The target was the CBM39 domain of the beta-1,3-glucan-binding protein from Plodia interpunctella.

Target sequence: YVVPSAKLEAIYPKGLRVSIPDDGFSLFAFHGKLNEEMDGLEAGHWARDITKPKEGRWTFRDRNVKLKLGDKIYFWTYVIKDGLGYRQDNGEWTVTEFVN

Starting minibinder: QDDPSPVELWKRRLHVAFSMVAGPGSPGEPIHEQLLKKARSIGIEELKKRMKKALEKRFKVVESEDFSEEEIEKIKKALEEQFEKFIKWIKENL

Nothing here was measured; every structure and every effect on binding was predicted.

Trial 1. In the Asp3Pro/Ser19Gly/Lys74Glu variant, predicted recognition of the target was about unchanged. The binder gave up Asp3's salt bridge to target Lys52 and Ser19's packing against target Tyr78, while Gly19 kept the backbone hydrogen bond to target Arg87. Position 74 made no lasting contact. A new hydrogen bond from binder His15 to the backbone of target Gly83 may have offset the losses. The starting design remained the incumbent.

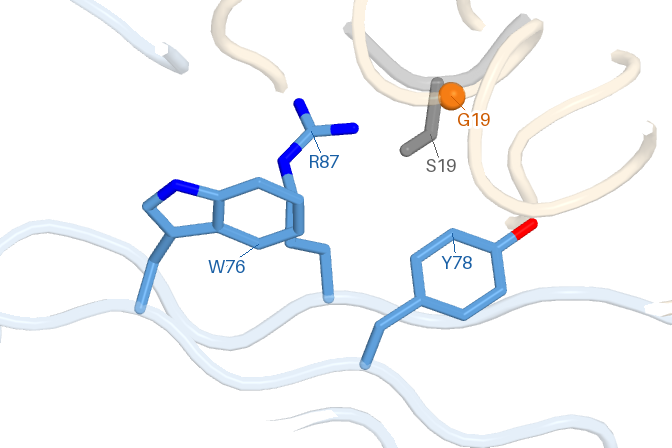
Ser19Gly beside target Trp76, Tyr78 and Arg87, with the old side chain gray, the new residue orange and the target's residues blue. Only one of the repeated predictions is pictured each time, with dashes for its possible hydrogen bonds; some don't hold up in repeat predictions, and the text doesn't count them.

Trial 2. Carrying Arg13Tyr/His15Ile, the binder was predicted to attach far less firmly, and it could not be placed reliably on the target. In the incumbent's first helix, Arg13 formed a salt bridge with target Asp49, while His15 hydrogen-bonded to target Tyr78 and rested against Ile80. Tyrosine lacks the charge and isoleucine the polar side chain, so either mutation could have been responsible.

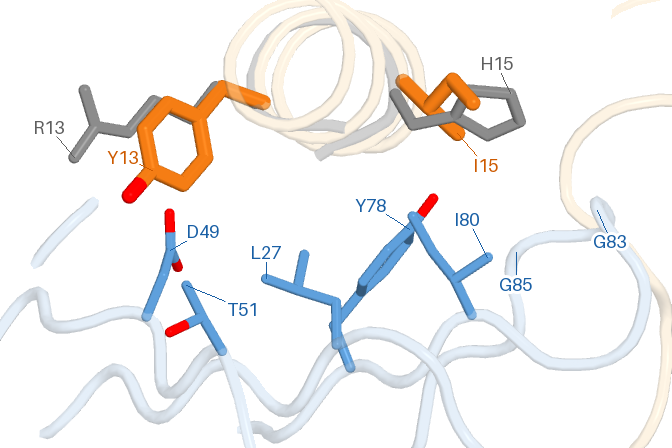
His15Ile and Arg13Tyr with target Asp49, Tyr78 and Ile80.

Trial 3. The Arg13Lys/His15Asn/Ser26Lys variant was computed to bind slightly more tightly than the incumbent, and replaced it. Lys13 preserved the positive charge and the salt bridge to target Asp49. The smaller Asn15 only grazed target Tyr78 and Ile80, and binder loop position 26 had no steady partner before or after. These contacts did not explain the small gain.

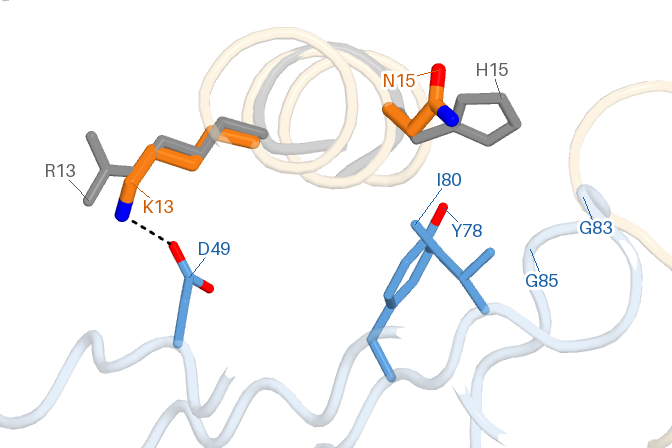
His15Asn and Arg13Lys with target Asp49, Tyr78 and Ile80.

Trial 4. In the Asp3Ile/Pro30Ser variant, modelled recognition was far poorer, with no trustworthy bound structure. Both mutations lay in binder loops, where Asp3 had paired with target Lys52 and Pro30 had leaned on target Tyr86. Isoleucine cannot form that salt bridge, but trial 1 had tolerated its loss, so this alone seemed an insufficient explanation.

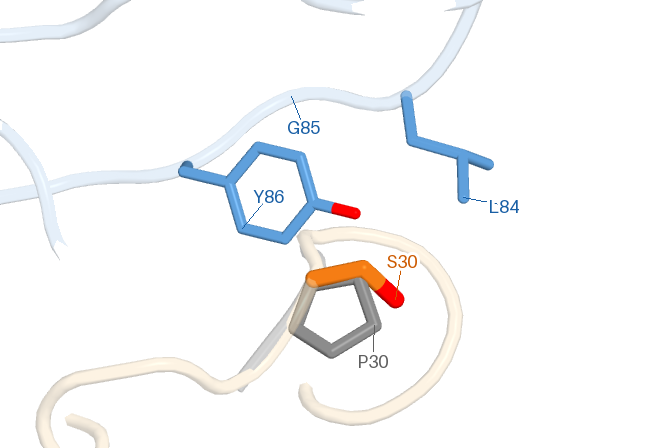
Pro30Ser beside target Leu84, Gly85 and Tyr86.

Trial 5. With Pro30Ser/Lys53Glu, the binder was expected to attach more firmly, and both mutations were kept. Ser30 still lay against target Tyr86, and position 53, in the third helix, stayed out of contact. Binder Asn15 now hydrogen-bonded to target Tyr78 and packed against it and Ile80, although binder Val16 and Ile31 lost some packing. A more flexible loop may have let the interface resettle, though neither mutation was tested alone. Serine's acceptance here cast suspicion on Asp3Ile in trial 4.

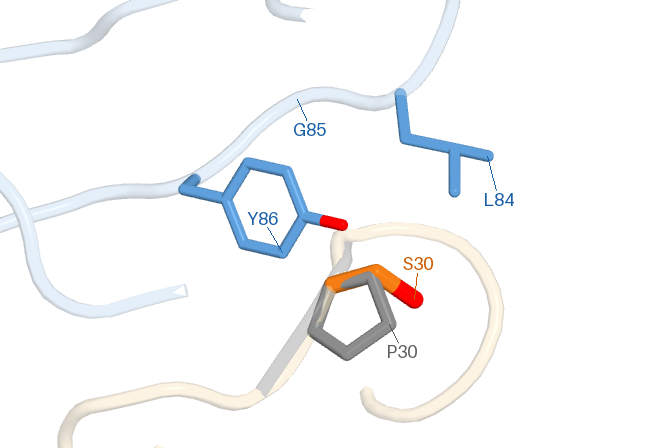
Pro30Ser with the target's Leu84, Gly85 and Tyr86.

Trial 6. The Val16Met/Gly25Lys/Gln34Trp variant was predicted to bind far less tightly than the incumbent, and its position on the target was uncertain. Binder Val16 had sat against target Trp76 and Tyr78, loop residue Gly25 had brushed target Arg87 and Asp89, and Gln34, in the second helix, had hydrogen-bonded to that arginine. Every replacement was bulkier, which suggested crowding without identifying its source.

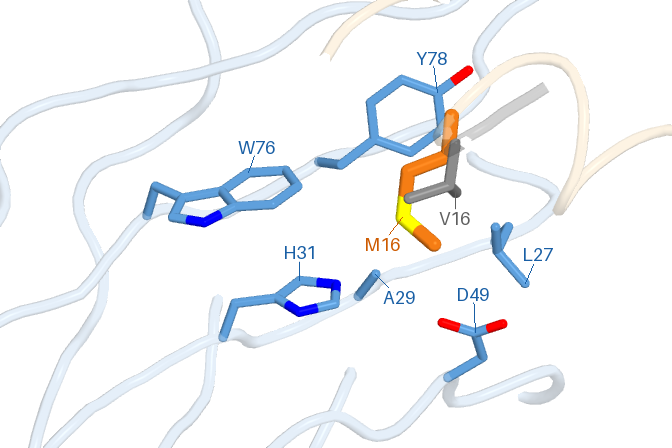
Val16Met among target Leu27, Ala29, His31, Trp76 and Tyr78.

Trial 7. In the Val16Phe/Ser19Ile variant, computed recognition was much poorer, and no dependable complex emerged. The original residues were small and lay about a turn apart on the binder's first helix, both touching target Tyr78. Larger hydrophobic groups can suit an aromatic surface, but here they probably lacked room.

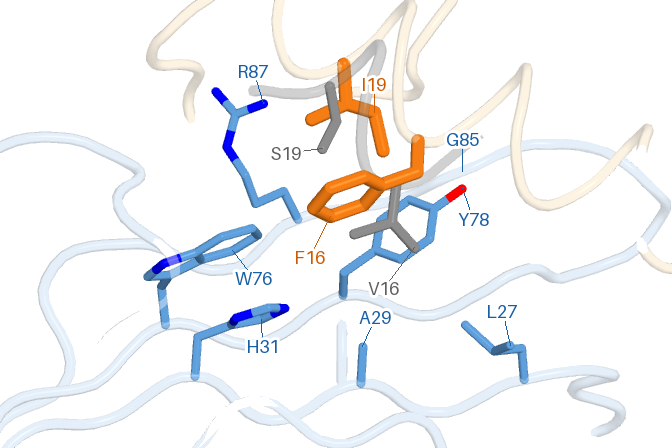
Val16Phe and Ser19Ile with target Trp76, Tyr78 and Arg87.

Trial 8. Carrying Met20His/Gly23Lys, the binder was modelled as attaching far less firmly, without a well-defined placement. Met20, in the first helix, had packed against target Glu42 and Trp76, and the loop backbone at Gly23 had hydrogen-bonded to target Arg87. A rigid ring may have fitted less well than methionine's flexible chain, or the loop may have needed a conformation that glycine adopts easily.

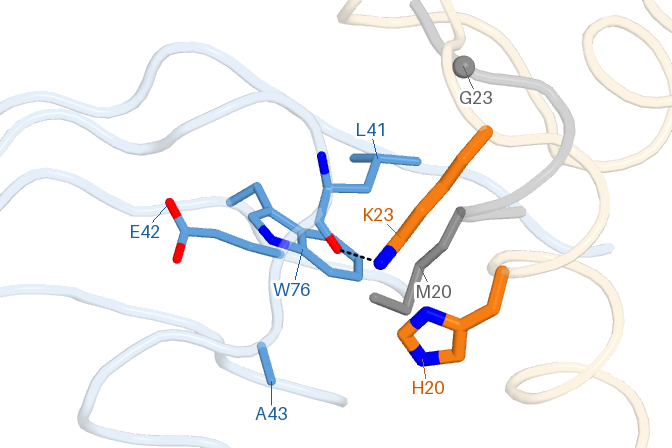
Met20His and Gly23Lys with target Leu41, Glu42, Ala43 and Trp76.

Trial 9. The Ser19Gly/Lys49Arg variant was predicted to bind far more tightly than the incumbent, and took its place. Gly19 shed serine's contact with target Tyr78 but retained the backbone hydrogen bond to Arg87. Binder Ile31 regained its packing against target Tyr78, while binder Asn15 stopped packing on that ring and Met20 left target Glu42. Position 49 made no stable contact, so a closer fit around glycine seemed the likelier cause. However, Ser19Gly had brought no net gain in trial 1, with different companions and background.

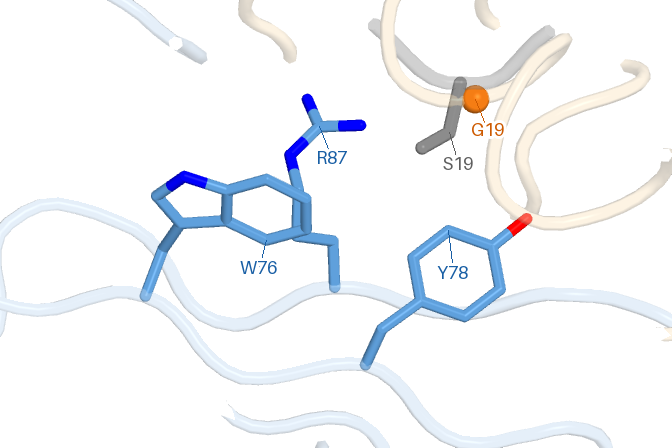
Ser19Gly beside target Trp76, Tyr78 and Arg87.

Trial 10. In the Met20Gln/Gln82Asp variant, predicted recognition was far poorer. Gln20 stayed against target Trp76 and added a hydrogen bond to the backbone of target Leu41. Binder Ser30 picked up target Leu84, but binder Ile31 came away from target Tyr78. Position 82 had no steady contact; aspartate, a poor helix former, might have acted indirectly by unsettling the binder's fourth helix.

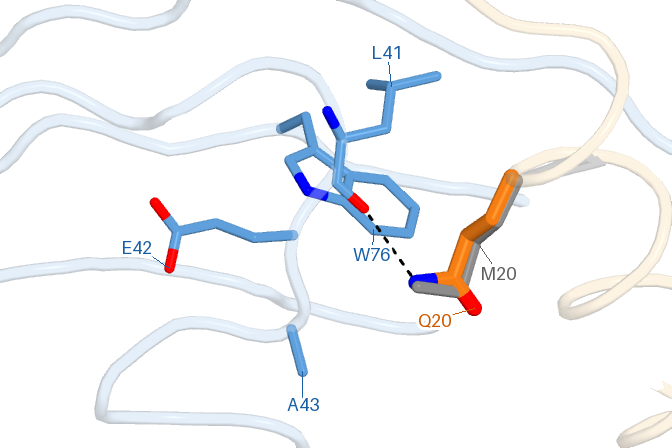
Met20Gln beside target Leu41, Glu42, Ala43 and Trp76.

Trial 11. With Met20Gln/Lys38Arg, the binder was expected to attach about as firmly as the incumbent, which stayed. Gln20 again reached target Leu41 and Trp76, binder Gln1 gained a contact with target Lys52, and position 38 remained unengaged. Glutamine thus appeared acceptable at position 20, pointing to Gln82Asp as the liability in trial 10.

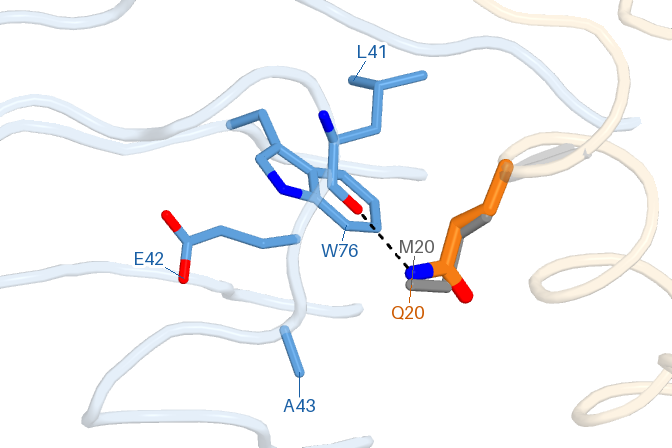
Met20Gln with the target's Leu41, Glu42, Ala43 and Trp76.

Trial 12. The Asn15Asp/Gly19Ser/Ser30Pro variant was computed to bind much less tightly than the incumbent. Asp15 lost the hydrogen bonding to target Tyr78 and scarcely reached it or Ile80. Ser19 again pressed on that tyrosine, and Pro30 kept the contact with target Tyr86. A charge beside these largely nonpolar side chains may have been costly, but its effect could not be separated from the two reversions.

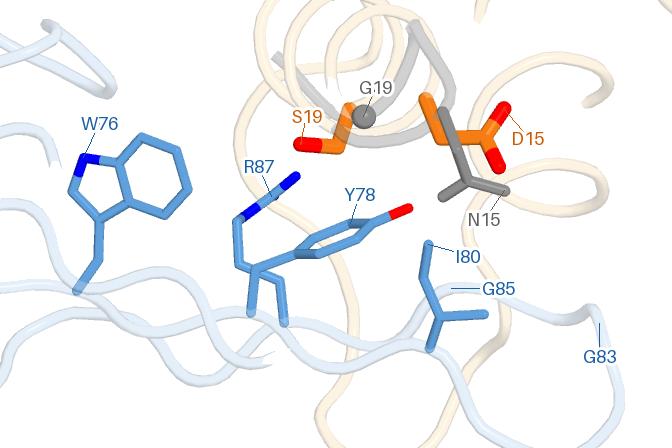
Gly19Ser and Asn15Asp with target Tyr78, Ile80 and Arg87.

Trial 13. In the Met20Val/Gly28Trp/Ile31Tyr variant, modelled recognition was far poorer, and the bound arrangement was unreliable. In the incumbent, Met20 touched target Trp76, and Gly28 shared a backbone hydrogen bond with target Tyr1. Ile31, in the second helix, packed against target Tyr78 and Gly85 and bonded to the latter's backbone. The added rings may have obstructed this close approach, and valine may have been too short to reach the target's tryptophan.

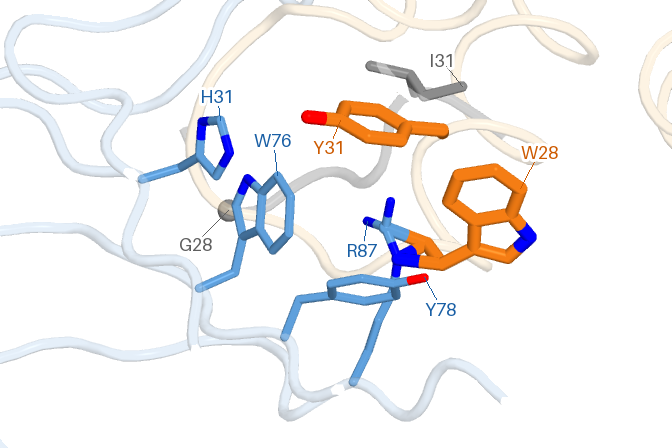
Ile31Tyr and Gly28Trp with target His31, Trp76, Tyr78 and Arg87, the old binder laid onto the new pose.

Trial 14. Carrying Met20Gln/Gln34Ile, the binder was predicted to attach more firmly, and became the incumbent. Gln20 offered methionine's reach to target Trp76 plus an amide for the backbone of target Leu41. Ile34 surrendered the hydrogen bond to target Arg87 and only skimmed it. Since Met20Gln had given no net gain in trial 11, Ile34 or the pairing probably mattered, though the contacts did not show how.

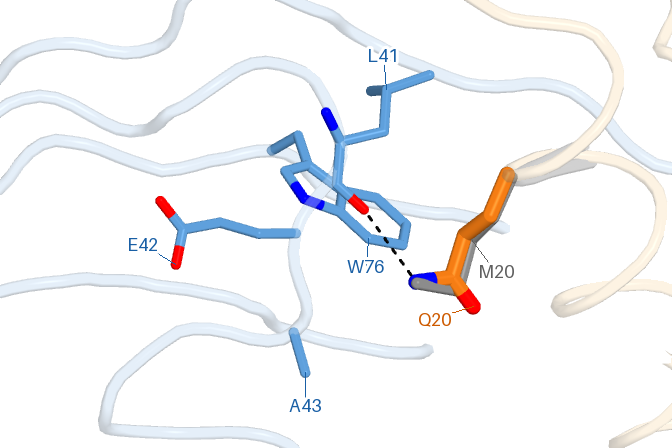
Met20Gln near target Leu41, Glu42, Ala43 and Trp76.

Trial 15. The Leu9His/Ile31Thr variant was expected to bind less tightly than the incumbent. Binder position 9 remained marginal to target Thr51. Thr31 kept the backbone bond to target Gly85 and added a hydrogen bond to Tyr78, but lost isoleucine's packing against target Tyr78, Gly85 and Arg87. Binder Gly25 also lost its backbone bond to target Asp89. The new polar contact apparently did not repay the lost packing.

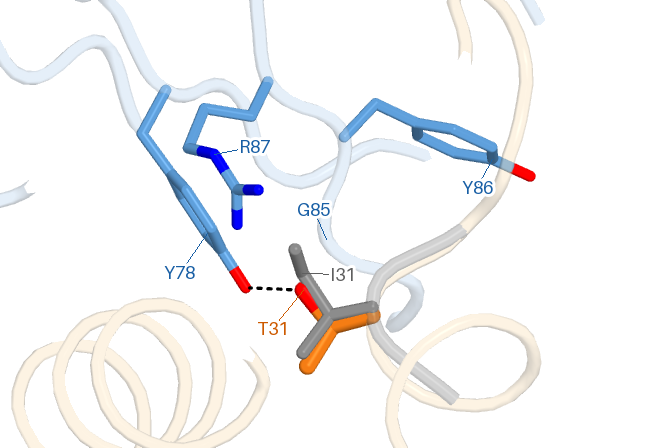
Ile31Thr among target Tyr78, Gly85, Tyr86 and Arg87.

Trial 16. In the Arg12Leu/Gly28Tyr variant, predicted recognition was poorer. Leu12, in the first helix, still covered target Ser26, Leu27 and Ile80, but could not supply arginine's hydrogen bond to the Ser26 backbone. Tyr28 retained the backbone bond to target Tyr1, while binder Gln1 and Gly25 parted from target Pro53 and Asp89, respectively. The missing hydrogen bond, a disturbed loop, or both could have accounted for the decline.

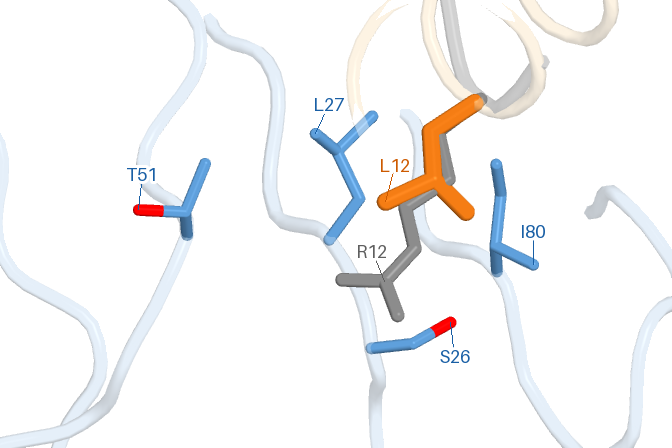
Arg12Leu beside target Ser26, Leu27, Thr51 and Ile80.

The best design was the incumbent from trial 14, carrying Arg13Lys/His15Asn/Ser19Gly/Met20Gln/Ser26Lys/Pro30Ser/Gln34Ile/Lys49Arg/Lys53Glu. Its interface was modelled with confidence, and its predicted binding was far better than the starting design's.

Final sequence: QDDPSPVELWKRKLNVAFGQVAGPGKPGESIHEILLKKARSIGIEELKRRMKEALEKRFKVVESEDFSEEEIEKIKKALEEQFEKFIKWIKENL

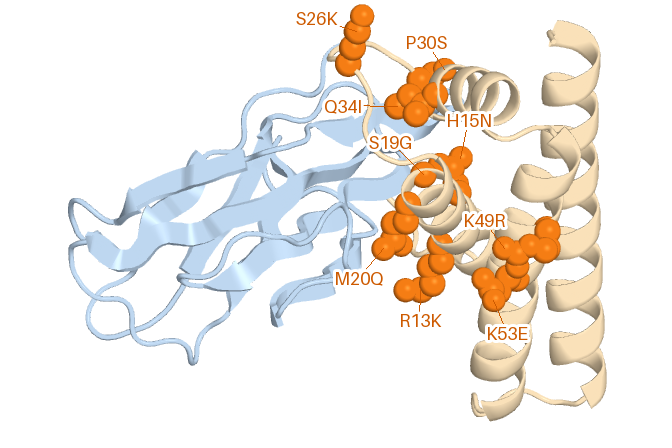
The whole final complex, with the target pale blue, the binder pale orange and side chains that differ from the start as orange spheres.

The predictions favored a binder that fitted closely over the target's Trp76, Tyr78 and Ile80 and along its strand from Leu84 to Arg87. On the binder, this meant modest aliphatic side chains at Val16 and Ile31, a neutral hydrogen-bonding residue such as asparagine at 15, a very small residue at 19, preferably glycine, and a flexible glutamine or methionine at 20. Around that core, they favored Arg12 reaching the backbone of target Ser26, a positive charge at 13 facing target Asp49, and serine at 30 against target Tyr86. Binder glycines 23, 25 and 28 supplied backbone hydrogen bonds to target Arg87, Asp89 and Tyr1.

The predictions disfavored variants with added bulk at binder positions 16 and 19 or in the glycine-rich loop, isoleucine or aspartate at 15, threonine or tyrosine at 31, or uncharged replacements at 12 and 13. Isoleucine at 3 and aspartate at 82 also looked best avoided. Because mutations always came in groups, each of these single-position preferences remained an inference.